# A minibinder against bacterial orotate phosphoribosyltransferase

Orotate phosphoribosyltransferase is an enzyme of pyrimidine biosynthesis. The site considered here, on a bacterial form, combines a helix bearing aromatic and charged side chains with neighboring strands and loops rich in polar groups. The binder is a helical protein of 92 residues.

Target sequence: MDRTIELLKKSDALLDGHFLLSSSKHTRKYIQCAKLIENPVYCQEVAEKIAQRVKEAGIKVDLCVGPAMGGIIIAYEVARALGVKAIFTERVDNIMTLRRGFDIKEGTNVIIVEDVITTGKSSFETVDVVKKYGAKVNALTSIVNRSSVDEINGFKVLSATKLEIETFDPDKLPEDLKDTPAVKPGSRK

Starting binder: DAERRRQIERTRARIEFLEYLYRAKREQAAGAPFDYMEAIRVFNRLFAPFEDEFKQDVEELLLPALLSPAEFQEAYRREMAFNRRLLARLLQ

In silico complex, binder last:
Amino acid sequence: MDRTIELLKKSDALLDGHFLLSSSKHTRKYIQCAKLIENPVYCQEVAEKIAQRVKEAGIKVDLCVGPAMGGIIIAYEVARALGVKAIFTERVDNIMTLRRGFDIKEGTNVIIVEDVITTGKSSFETVDVVKKYGAKVNALTSIVNRSSVDEINGFKVLSATKLEIETFDPDKLPEDLKDTPAVKPGSRK
Amino acid sequence: DAERRRQIERTRARIEFLEYLYRAKREQAAGAPFDYMEAIRVFNRLFAPFEDEFKQDVEELLLPALLSPAEFQEAYRREMAFNRRLLARLLQ
């Protein structure tokens, strides 16, 4: 078994069951990376895996940037493993923004660090922020890659693990799910 | 009743976004570049009122934008059919 998947299960960050999504679709799995991140030992281990993959790919990193909230802690731990600084972006009126007096110097080599990458939406909003400072984003990284790809819009996606989560229409449920009640998962964001 | 009305509006936004993707993917198949950042901006405009469902809408609607034009066709048919059925049920 993939060690990162093992840690996600041990921390209850990856849940098996019968879940009803807000779209009315059903799924067998639900992920809350915050449950892994709250364990500093597990968080450090997955961050080291991310850093290892970044090093193996030969990617230059001067700075880790994590979109808030989910990216803050994991970006810090990846930065520790790489020996660089970490900062974070946050939404102000739903616009990804760099605050807190953080700065990014022109020419800085950045990686984006998230808990989960599915579509890369928050990552690309963060890429735009980084580019405004004249810096470069050399990879998108995460604990979990939920996309079907290792590259999105020209950016490599390097993650501790990949996890595809299948969804089902309510009128086409697998037999085993028909026998169990669906549960709405926890809060978003 | 207010929640049902909100879900009708959300489902219409989902259909509108899928129609946008269909047009963009058709242009991509004809040789135009696909502008993923513009797809994200369109998504943000349409789904700003639906913050509680945002994560699910991103996963289900924006993820197909990563597919090739050929792969996109089946995903489009499936998602559009699902959302049209949902809209019909909500309008009853």
């Amino acid at each position: 078994m993939d060690r990162t998947i093992e840690l996600l299960k041990k921390s209850d960050a990856l849940l098996d069951g019968h879940f009803l999504l807000s779209s009315s679709k059903h799924t067998r799995k639900y992920i809350q990376c915050a449950k892994l991140i709250e364990n500093p030992v597990y968080c450090q281990e997955v961050a080291e895996k991310i850093a290892q993959r970044v090093k193996e790919a030969g990617i230059k990193v001067d700075l880790c940037v994590g979109p808030a909230m989910g990216g803050i802690i994991i970006a810090y731990e990846v930065a520790r493993a790489l020996g660089v600084k970490a900062i974070f972006t946050e939404r102000v009126d739903n616009i990804m923004t760099l605050r807190r007096g953080f700065d990014i110097k022109e020419g800085t080599n950045v990686i984006i660090v998230e808990d989960v990458i599915t579509t890369g939406k928050s990552s690309f909003e963060t890429v735009d922020v980084v580019k405004k400072y004249g810096a470069k984003v050399n990879a998108l990284t995460s604990i979990v890659n939920r996309s079907s790809v290792d590259e999105i819009n020209g950016f490599k996606v390097l993650s501790a693990t990949k996890l595809e989560i299948e969804t089902f229409d309510p009128d086409k449920l697998p037999e085993d799910l028909k026998d169990t009640p669906a549960v709405k998962p926890g809060s978003r964001k | 009743d207010a929640e049902r009305r909100r879900q009708i509006e959300r489902t219409r936004a989902r259909i509108e976004f899928l129609e946008y993707l269909y047009r963009a993917k058709r242009e991509q198949a004809a040789g135009a570049p696909f502008d993923y950042m513009e797809a994200i901006r369109v998504f943000n405009r349409l789904f700003a009122p639906f913050e509680d469902e945002f994560k699910q809408d991103v996963e289900e609607l924006l993820l197909p934008a990563l597919l090739s034009p050929a792969e996109f066709q089946e995903a489009y048919r499936r998602e559009m059919a699902f959302n049209r059925r949902l809209l019909a049920r909500l309008l009853q």

Every structure here is predicted, and every verdict on binding is inferred from those predictions, with nothing measured. Each step mutates the incumbent, the best binder so far.

## The helical face and the serine loop

Step 1 changes binder lysine 25 to histidine and tyrosine 36 to proline. The lysine has no lasting target contact, while Tyr36 hydrogen-bonds to the backbone of target Thr119 and rests against Phe124, Ile152 and Asn153. The pair is strongly disfavored by the calculation, and no reliable binding arrangement emerges. Proline removes the ring and may disturb helix 2, although the two mutations are not tested separately.

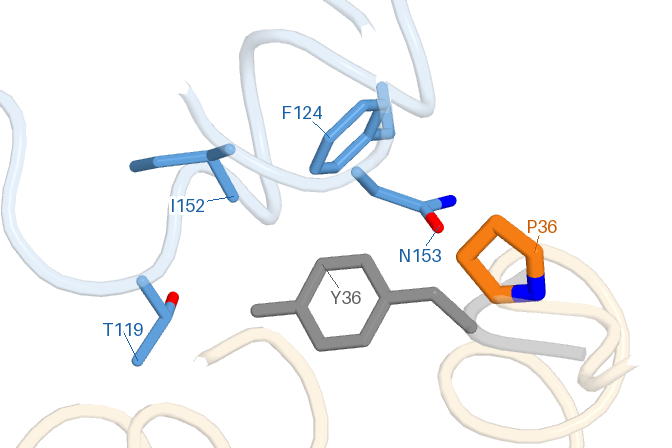
Tyrosine 36 to proline, with the old side chain in gray, the new in orange, and target Thr119, Phe124, Ile152 and Asn153 in blue. In every panel, a dashed line is a polar contact in that particular model; only those that persist from model to model count as bonds in the text.

Step 2 changes lysine 55 to aspartate in a binder loop and glutamate 60 to tyrosine in helix 3. Lys55 has no regular partner; Glu60 hydrogen-bonds to target Ser23 and lies against target Lys25. The result is superior by the score, and both mutations enter the incumbent. The binder shifts, with Asp55 bonding to target Ser22, and Tyr60 bonding to target Arg146 while contacting Thr167. Binder Gln56 leaves target Leu21 and bonds to the backbone of target Ile31. Either mutation, or the resulting repositioning, could account for the gain.

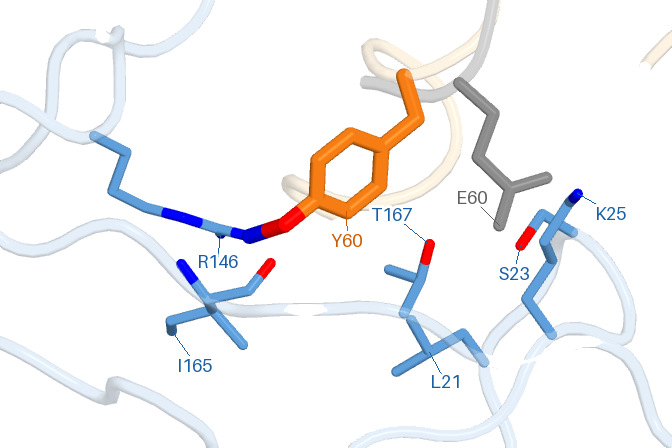
Glutamate 60 to tyrosine, near target Ser23, Lys25, Arg146 and Thr167.

Step 3 changes isoleucine 40 to tyrosine, where helix 2 meets target Lys121 and Glu125. This is predicted to be highly deleterious. Tyr40 bonds to the backbone of target Thr119 and contacts Phe124, while binder Tyr36 loses those very interactions. The larger ring appears to displace its neighbor, so the new hydrogen bond merely replaces an existing one.

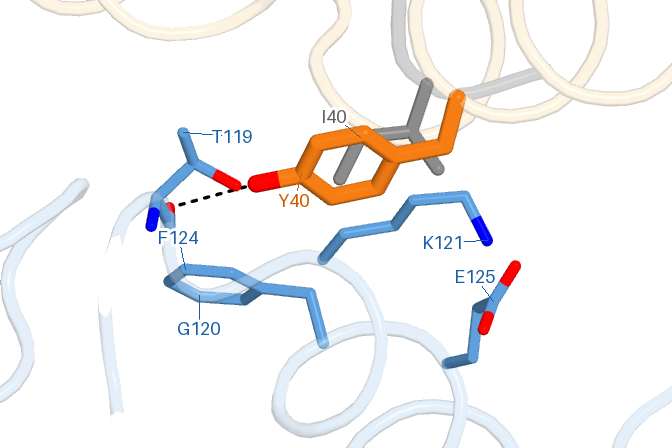
Isoleucine 40 to tyrosine, beside target Thr119, Lys121, Phe124 and Glu125.

## Charged partners and the central loop

Step 4 changes glutamate 51 to threonine and glutamate 79 to leucine. Glu51, in the loop, grazes target Asn94, and Glu79, in helix 4, forms a salt bridge with target Lys25. The variant is inferior by the score. Thr51 settles against Asn94, but Leu79 finds no partner, and the binder moves, costing its Gln56 hydrogen bonds to target Ile31 and Arg146. These losses, including the salt bridge, probably outweigh the new charge pairs that form elsewhere.

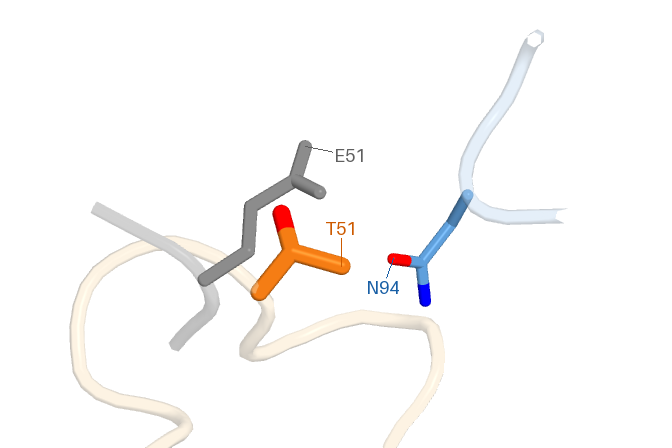
Glutamate 51 to threonine, next to target Asn94.

Step 5 changes tyrosine 60 to valine and glutamate 79 to aspartate. The tyrosine engages target Arg146 and Thr167, and the glutamate pairs with target Lys25. The combination is predicted to be neutral, and the incumbent stays. Val60 only brushes Arg146, while Asp79 preserves the salt bridge. This suggests that a shorter acid suffices at 79 and that the ring at 60 is dispensable here.

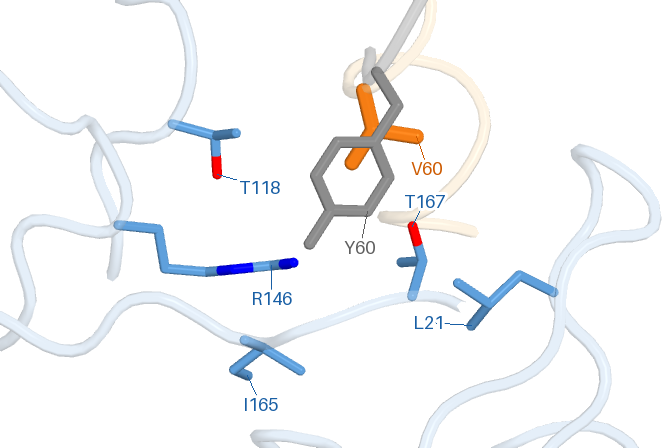
Tyrosine 60 to valine, near target Arg146, Ile165 and Thr167.

Step 6 changes glutamate 53 to asparagine, at a loop position without a stable target contact, and aspartate 57 to glycine, where helix 3 touches target Leu21. The calculation has no clear preference, and neither is kept. Asn53 remains unengaged, and Gly57 skims target Leu21, Ser22 and Ser23. The aspartate's packing seems to contribute little in this incumbent.

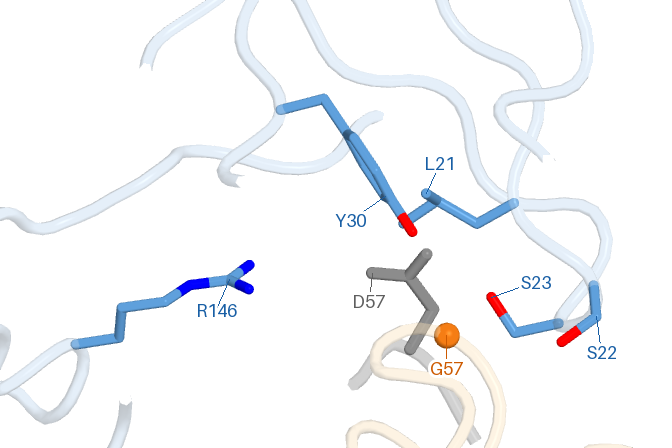
Aspartate 57 to glycine, alongside target Leu21, Ser22 and Ser23.

## Around target Thr119

Step 7 changes glutamate 59 to threonine. From helix 3, Glu59 hydrogen-bonds to target Thr119 and lies against Lys121. The mutation is disfavored by the calculation. Thr59 scarcely reaches either partner, and binder Leu63 loses contact with target Thr118. A short, branched side chain probably cannot span the gap.

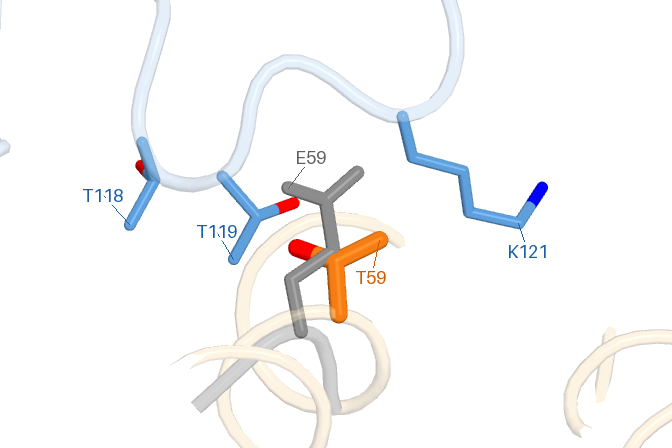
Glutamate 59 to threonine, with target Thr118, Thr119 and Lys121.

Step 8 changes tyrosine 36 to asparagine, replacing the residue that bonds to the backbone of target Thr119 and leans on Phe124 and Asn153. By the score, this design is far inferior. Asn36 retains only the Asn153 contact. Although an amide can form hydrogen bonds, it apparently lacks the reach and broad packing surface needed here.

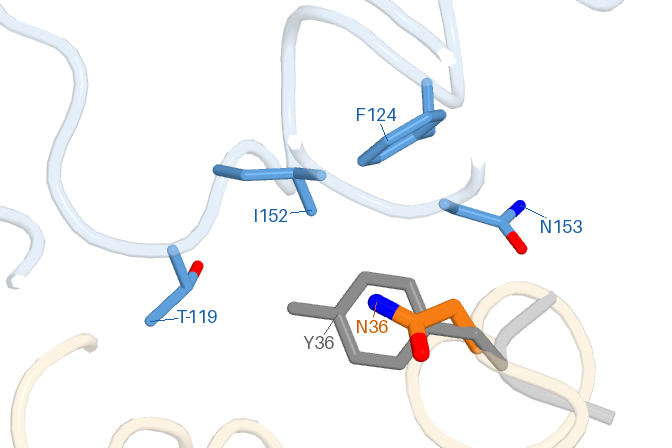
Tyrosine 36 to asparagine, with target Thr119, Phe124 and Asn153.

## The faces of binder helices 3 and 4

Step 9 changes tyrosine 60 to isoleucine and phenylalanine 82 to tyrosine. Tyr60 meets target Arg146 and Thr167; Phe82, in helix 4, sits against target Ser24, Lys25, Asp169 and Pro170. The variant is comparable by the score and is not retained. Ile60 makes only glancing contact with Thr167, while Tyr82 keeps most of the packing and bonds to the backbone of target Ser23. Both effects may be small, or they may cancel.

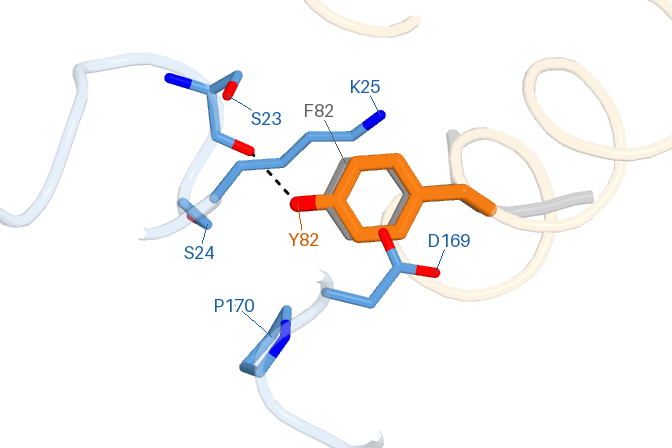
Phenylalanine 82 to tyrosine, among target Ser23, Lys25, Asp169 and Pro170.

Step 10 changes glutamate 59 to aspartate and leucine 66 to isoleucine, both in helix 3. Glu59 engages target Thr119 and Lys121, and Leu66 touches target Ile152. The predicted effect is neutral, leaving the incumbent in place. Asp59 loses the hydrogen bond, Ile66 meets target Val149, and the binder shifts, bringing its Tyr36 against Ile152. The retained charge or the new packing may compensate for the lost bond.

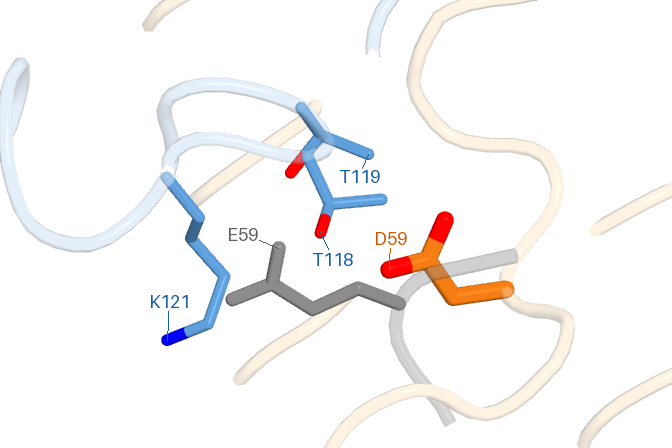
Glutamate 59 to aspartate, near target Thr118, Thr119 and Lys121.

Step 11 changes arginine 14 to histidine and aspartate 57 to tryptophan. Arg14 reaches from helix 1 to bond with the backbone of target Ser22, while Asp57 rests on target Leu21. Neither favored nor disfavored by the calculation, the pair is set aside. His14 disengages, and Trp57 spreads across target Leu21, Tyr30 and Pro185, possibly offsetting that loss.

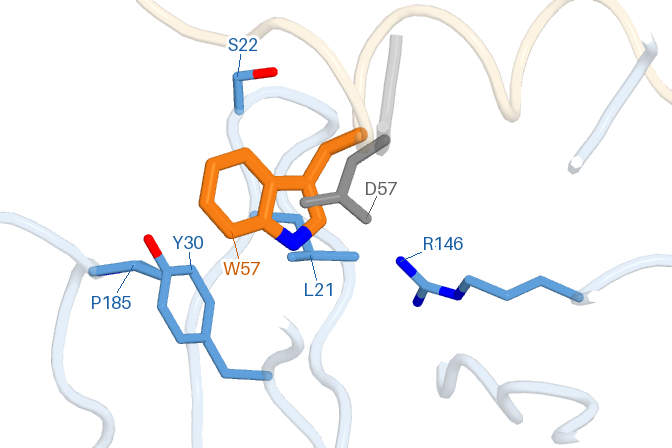
Aspartate 57 to tryptophan, with target Leu21, Tyr30 and Pro185.

Step 12 changes aspartate 57 to threonine alone, again at the contact with target Leu21. This is predicted to be neutral and is not adopted. Thr57 maintains the contact, suggesting that this incumbent does not need a charge there.

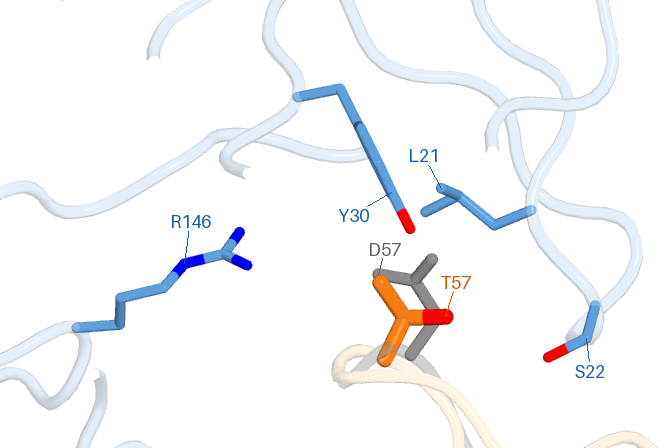
Aspartate 57 to threonine, beside target Leu21, Ser22 and Tyr30.

Step 13 changes leucine 61 to isoleucine, at a helix 3 position with no persistent target contact. The mutation is predicted to be beneficial and joins the incumbent. Ile61 has no lasting contact either, but neighboring Tyr60 now lies against target Ser23 and Lys25. The effect is presumably indirect, with altered packing inside the binder adjusting how the helix is presented.

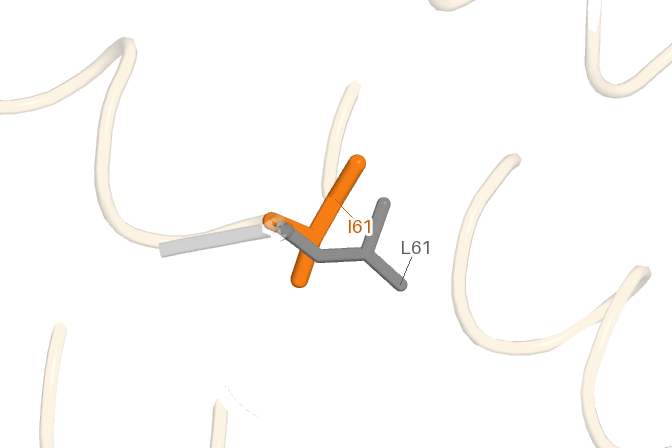
Leucine 61 to isoleucine, with no target residue near enough to be drawn.

## Beside target Lys121 and Phe124

Step 14 changes tyrosine 36 to serine and methionine 37 to lysine. Both original residues contact target Phe124; the tyrosine also engages target Thr119 and Asn153, and the methionine target Asp128. The variant is heavily disfavored by the calculation, which finds no trustworthy complex. Stripping nonpolar surface from adjacent positions probably undoes this patch, though each mutation's share is unknown.

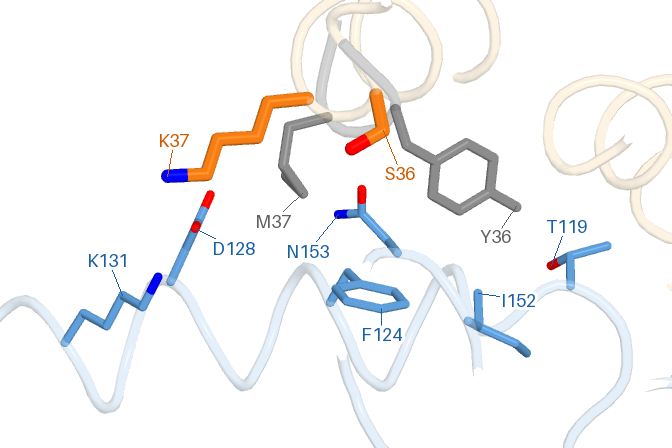
Tyrosine 36 to serine and methionine 37 to lysine, superimposed on the earlier design's pose near target Thr119, Phe124 and Asp128.

Step 15 changes glutamate 59 to methionine, replacing the acid that bonds to target Thr119 and touches Lys121. The result is inferior by the score. Met59 only grazes the two. Length alone seems insufficient, and the results with threonine and aspartate are also consistent with a preference for a carboxylate.

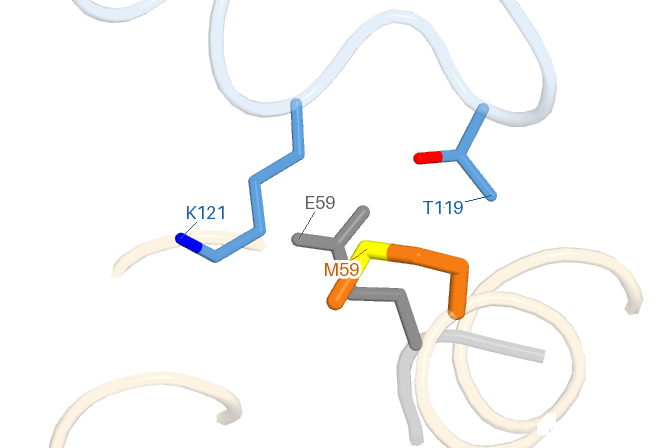
Glutamate 59 to methionine, next to target Thr119 and Lys121.

Step 16 changes tyrosine 36 to histidine, at the contact with target Thr119, Phe124 and Asn153. This is predicted to be deleterious. His36 keeps the packing against Phe124 and Asn153 but lacks the bond to the Thr119 backbone. The penalty is milder than that of asparagine in the previous incumbent, suggesting that ring and hydroxyl both contribute.

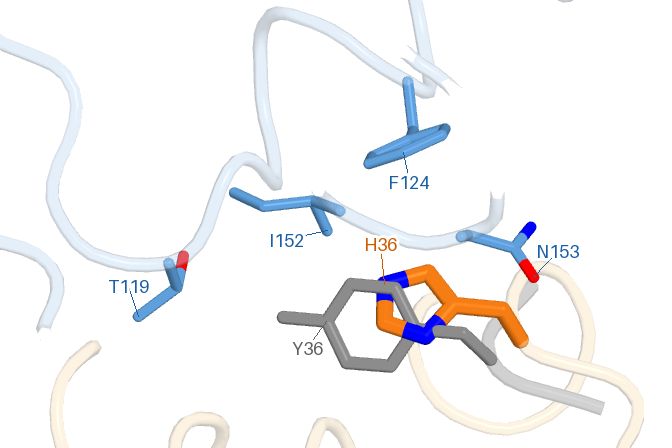
Tyrosine 36 to histidine, among target Thr119, Phe124, Ile152 and Asn153.

## Between the target's strands and Arg146

Step 17 changes arginine 14 to valine and glutamine 56 to asparagine. Arg14 now just brushes target Ser22 and Ser23, whereas loop residue Gln56 contacts target Tyr30 and bonds to target Arg146 and the Ile31 backbone. The pair is about equal by the score and is not carried forward. Val14 has no partner and Asn56 loses those contacts, but binder Phe54 meets target Pro185, and binder Asp55 and Asp57 gain bonds to target Ser22. These substitute contacts may make up the difference.

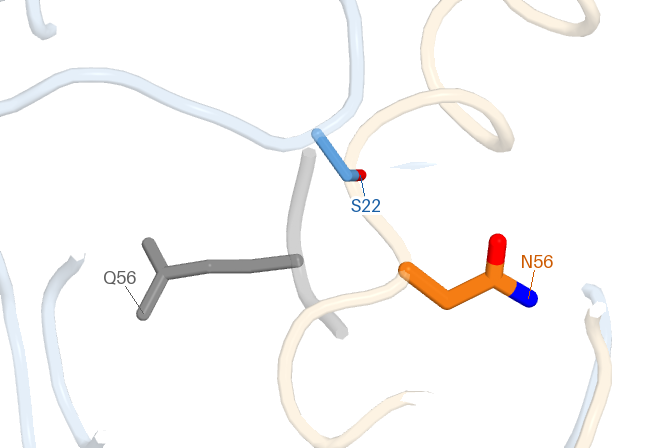
Glutamine 56 to asparagine near target Ser22, with the old binder superimposed on the new pose.

Step 18 changes aspartate 57 to glutamine and tyrosine 60 to glutamine. In this incumbent, Asp57 touches target Leu21 and bonds to both the backbone and side chain of target Ser23, while Tyr60 rests on target Ser23 and Lys25. The combination is predicted to be severely deleterious. Gln57 contacts target Leu21 and Ser22 without those bonds, and Gln60 hardly reaches target Arg146. Both positions tolerate other replacements in the previous incumbent, so their newer Ser23 contacts may matter more, or glutamine may fit poorly. Neither mutation can be singled out.

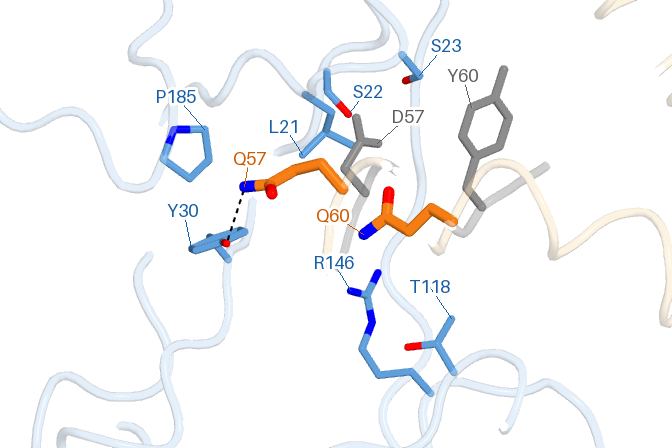
Aspartate 57 to glutamine and tyrosine 60 to glutamine, near target Leu21, Ser22, Ser23 and Arg146.

## The whole interface

The best design is the incumbent from step 13, carrying lysine 55 to aspartate, glutamate 60 to tyrosine and leucine 61 to isoleucine. It is far superior to the start by the score, and its interface is predicted with confidence.

Final binder: DAERRRQIERTRARIEFLEYLYRAKREQAAGAPFDYMEAIRVFNRLFAPFEDEFDQDVEYILLPALLSPAEFQEAYRREMAFNRRLLARLLQ

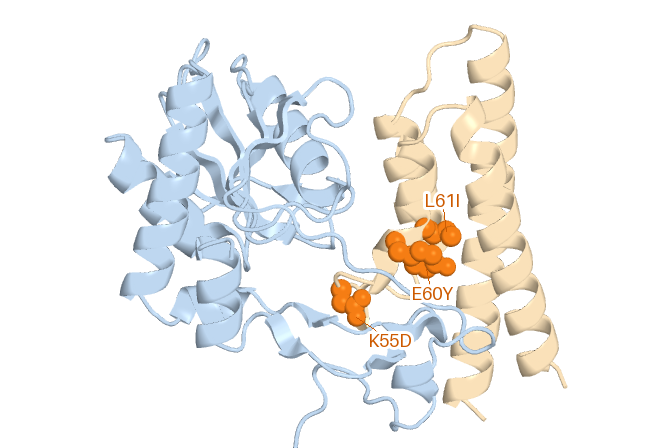
The final complex, with the target in pale blue, the binder in pale orange, and side chains that differ from the start as orange spheres.

The predictions most clearly favor tyrosine at binder position 36, able both to pack against target Phe124 and to bond to the Thr119 backbone. Beside it, binder Met37 and Ile40 supply nonpolar contact with the target helix. Binder helix 3 is best served by an acid at 59 and isoleucine at 61, with Asp57 and Tyr60 kept together against target Ser23. On helix 4, the modelled interface accepts either acid at 79, opposite target Lys25, and phenylalanine or tyrosine at 82, though this evidence comes from paired mutations.

The predictions disfavor smaller residues at 36, a bulky ring at 40, uncharged replacements at 59, glutamines at both 57 and 60, and possibly loss of the charge at 79. They leave more freedom at binder positions 14 and 53.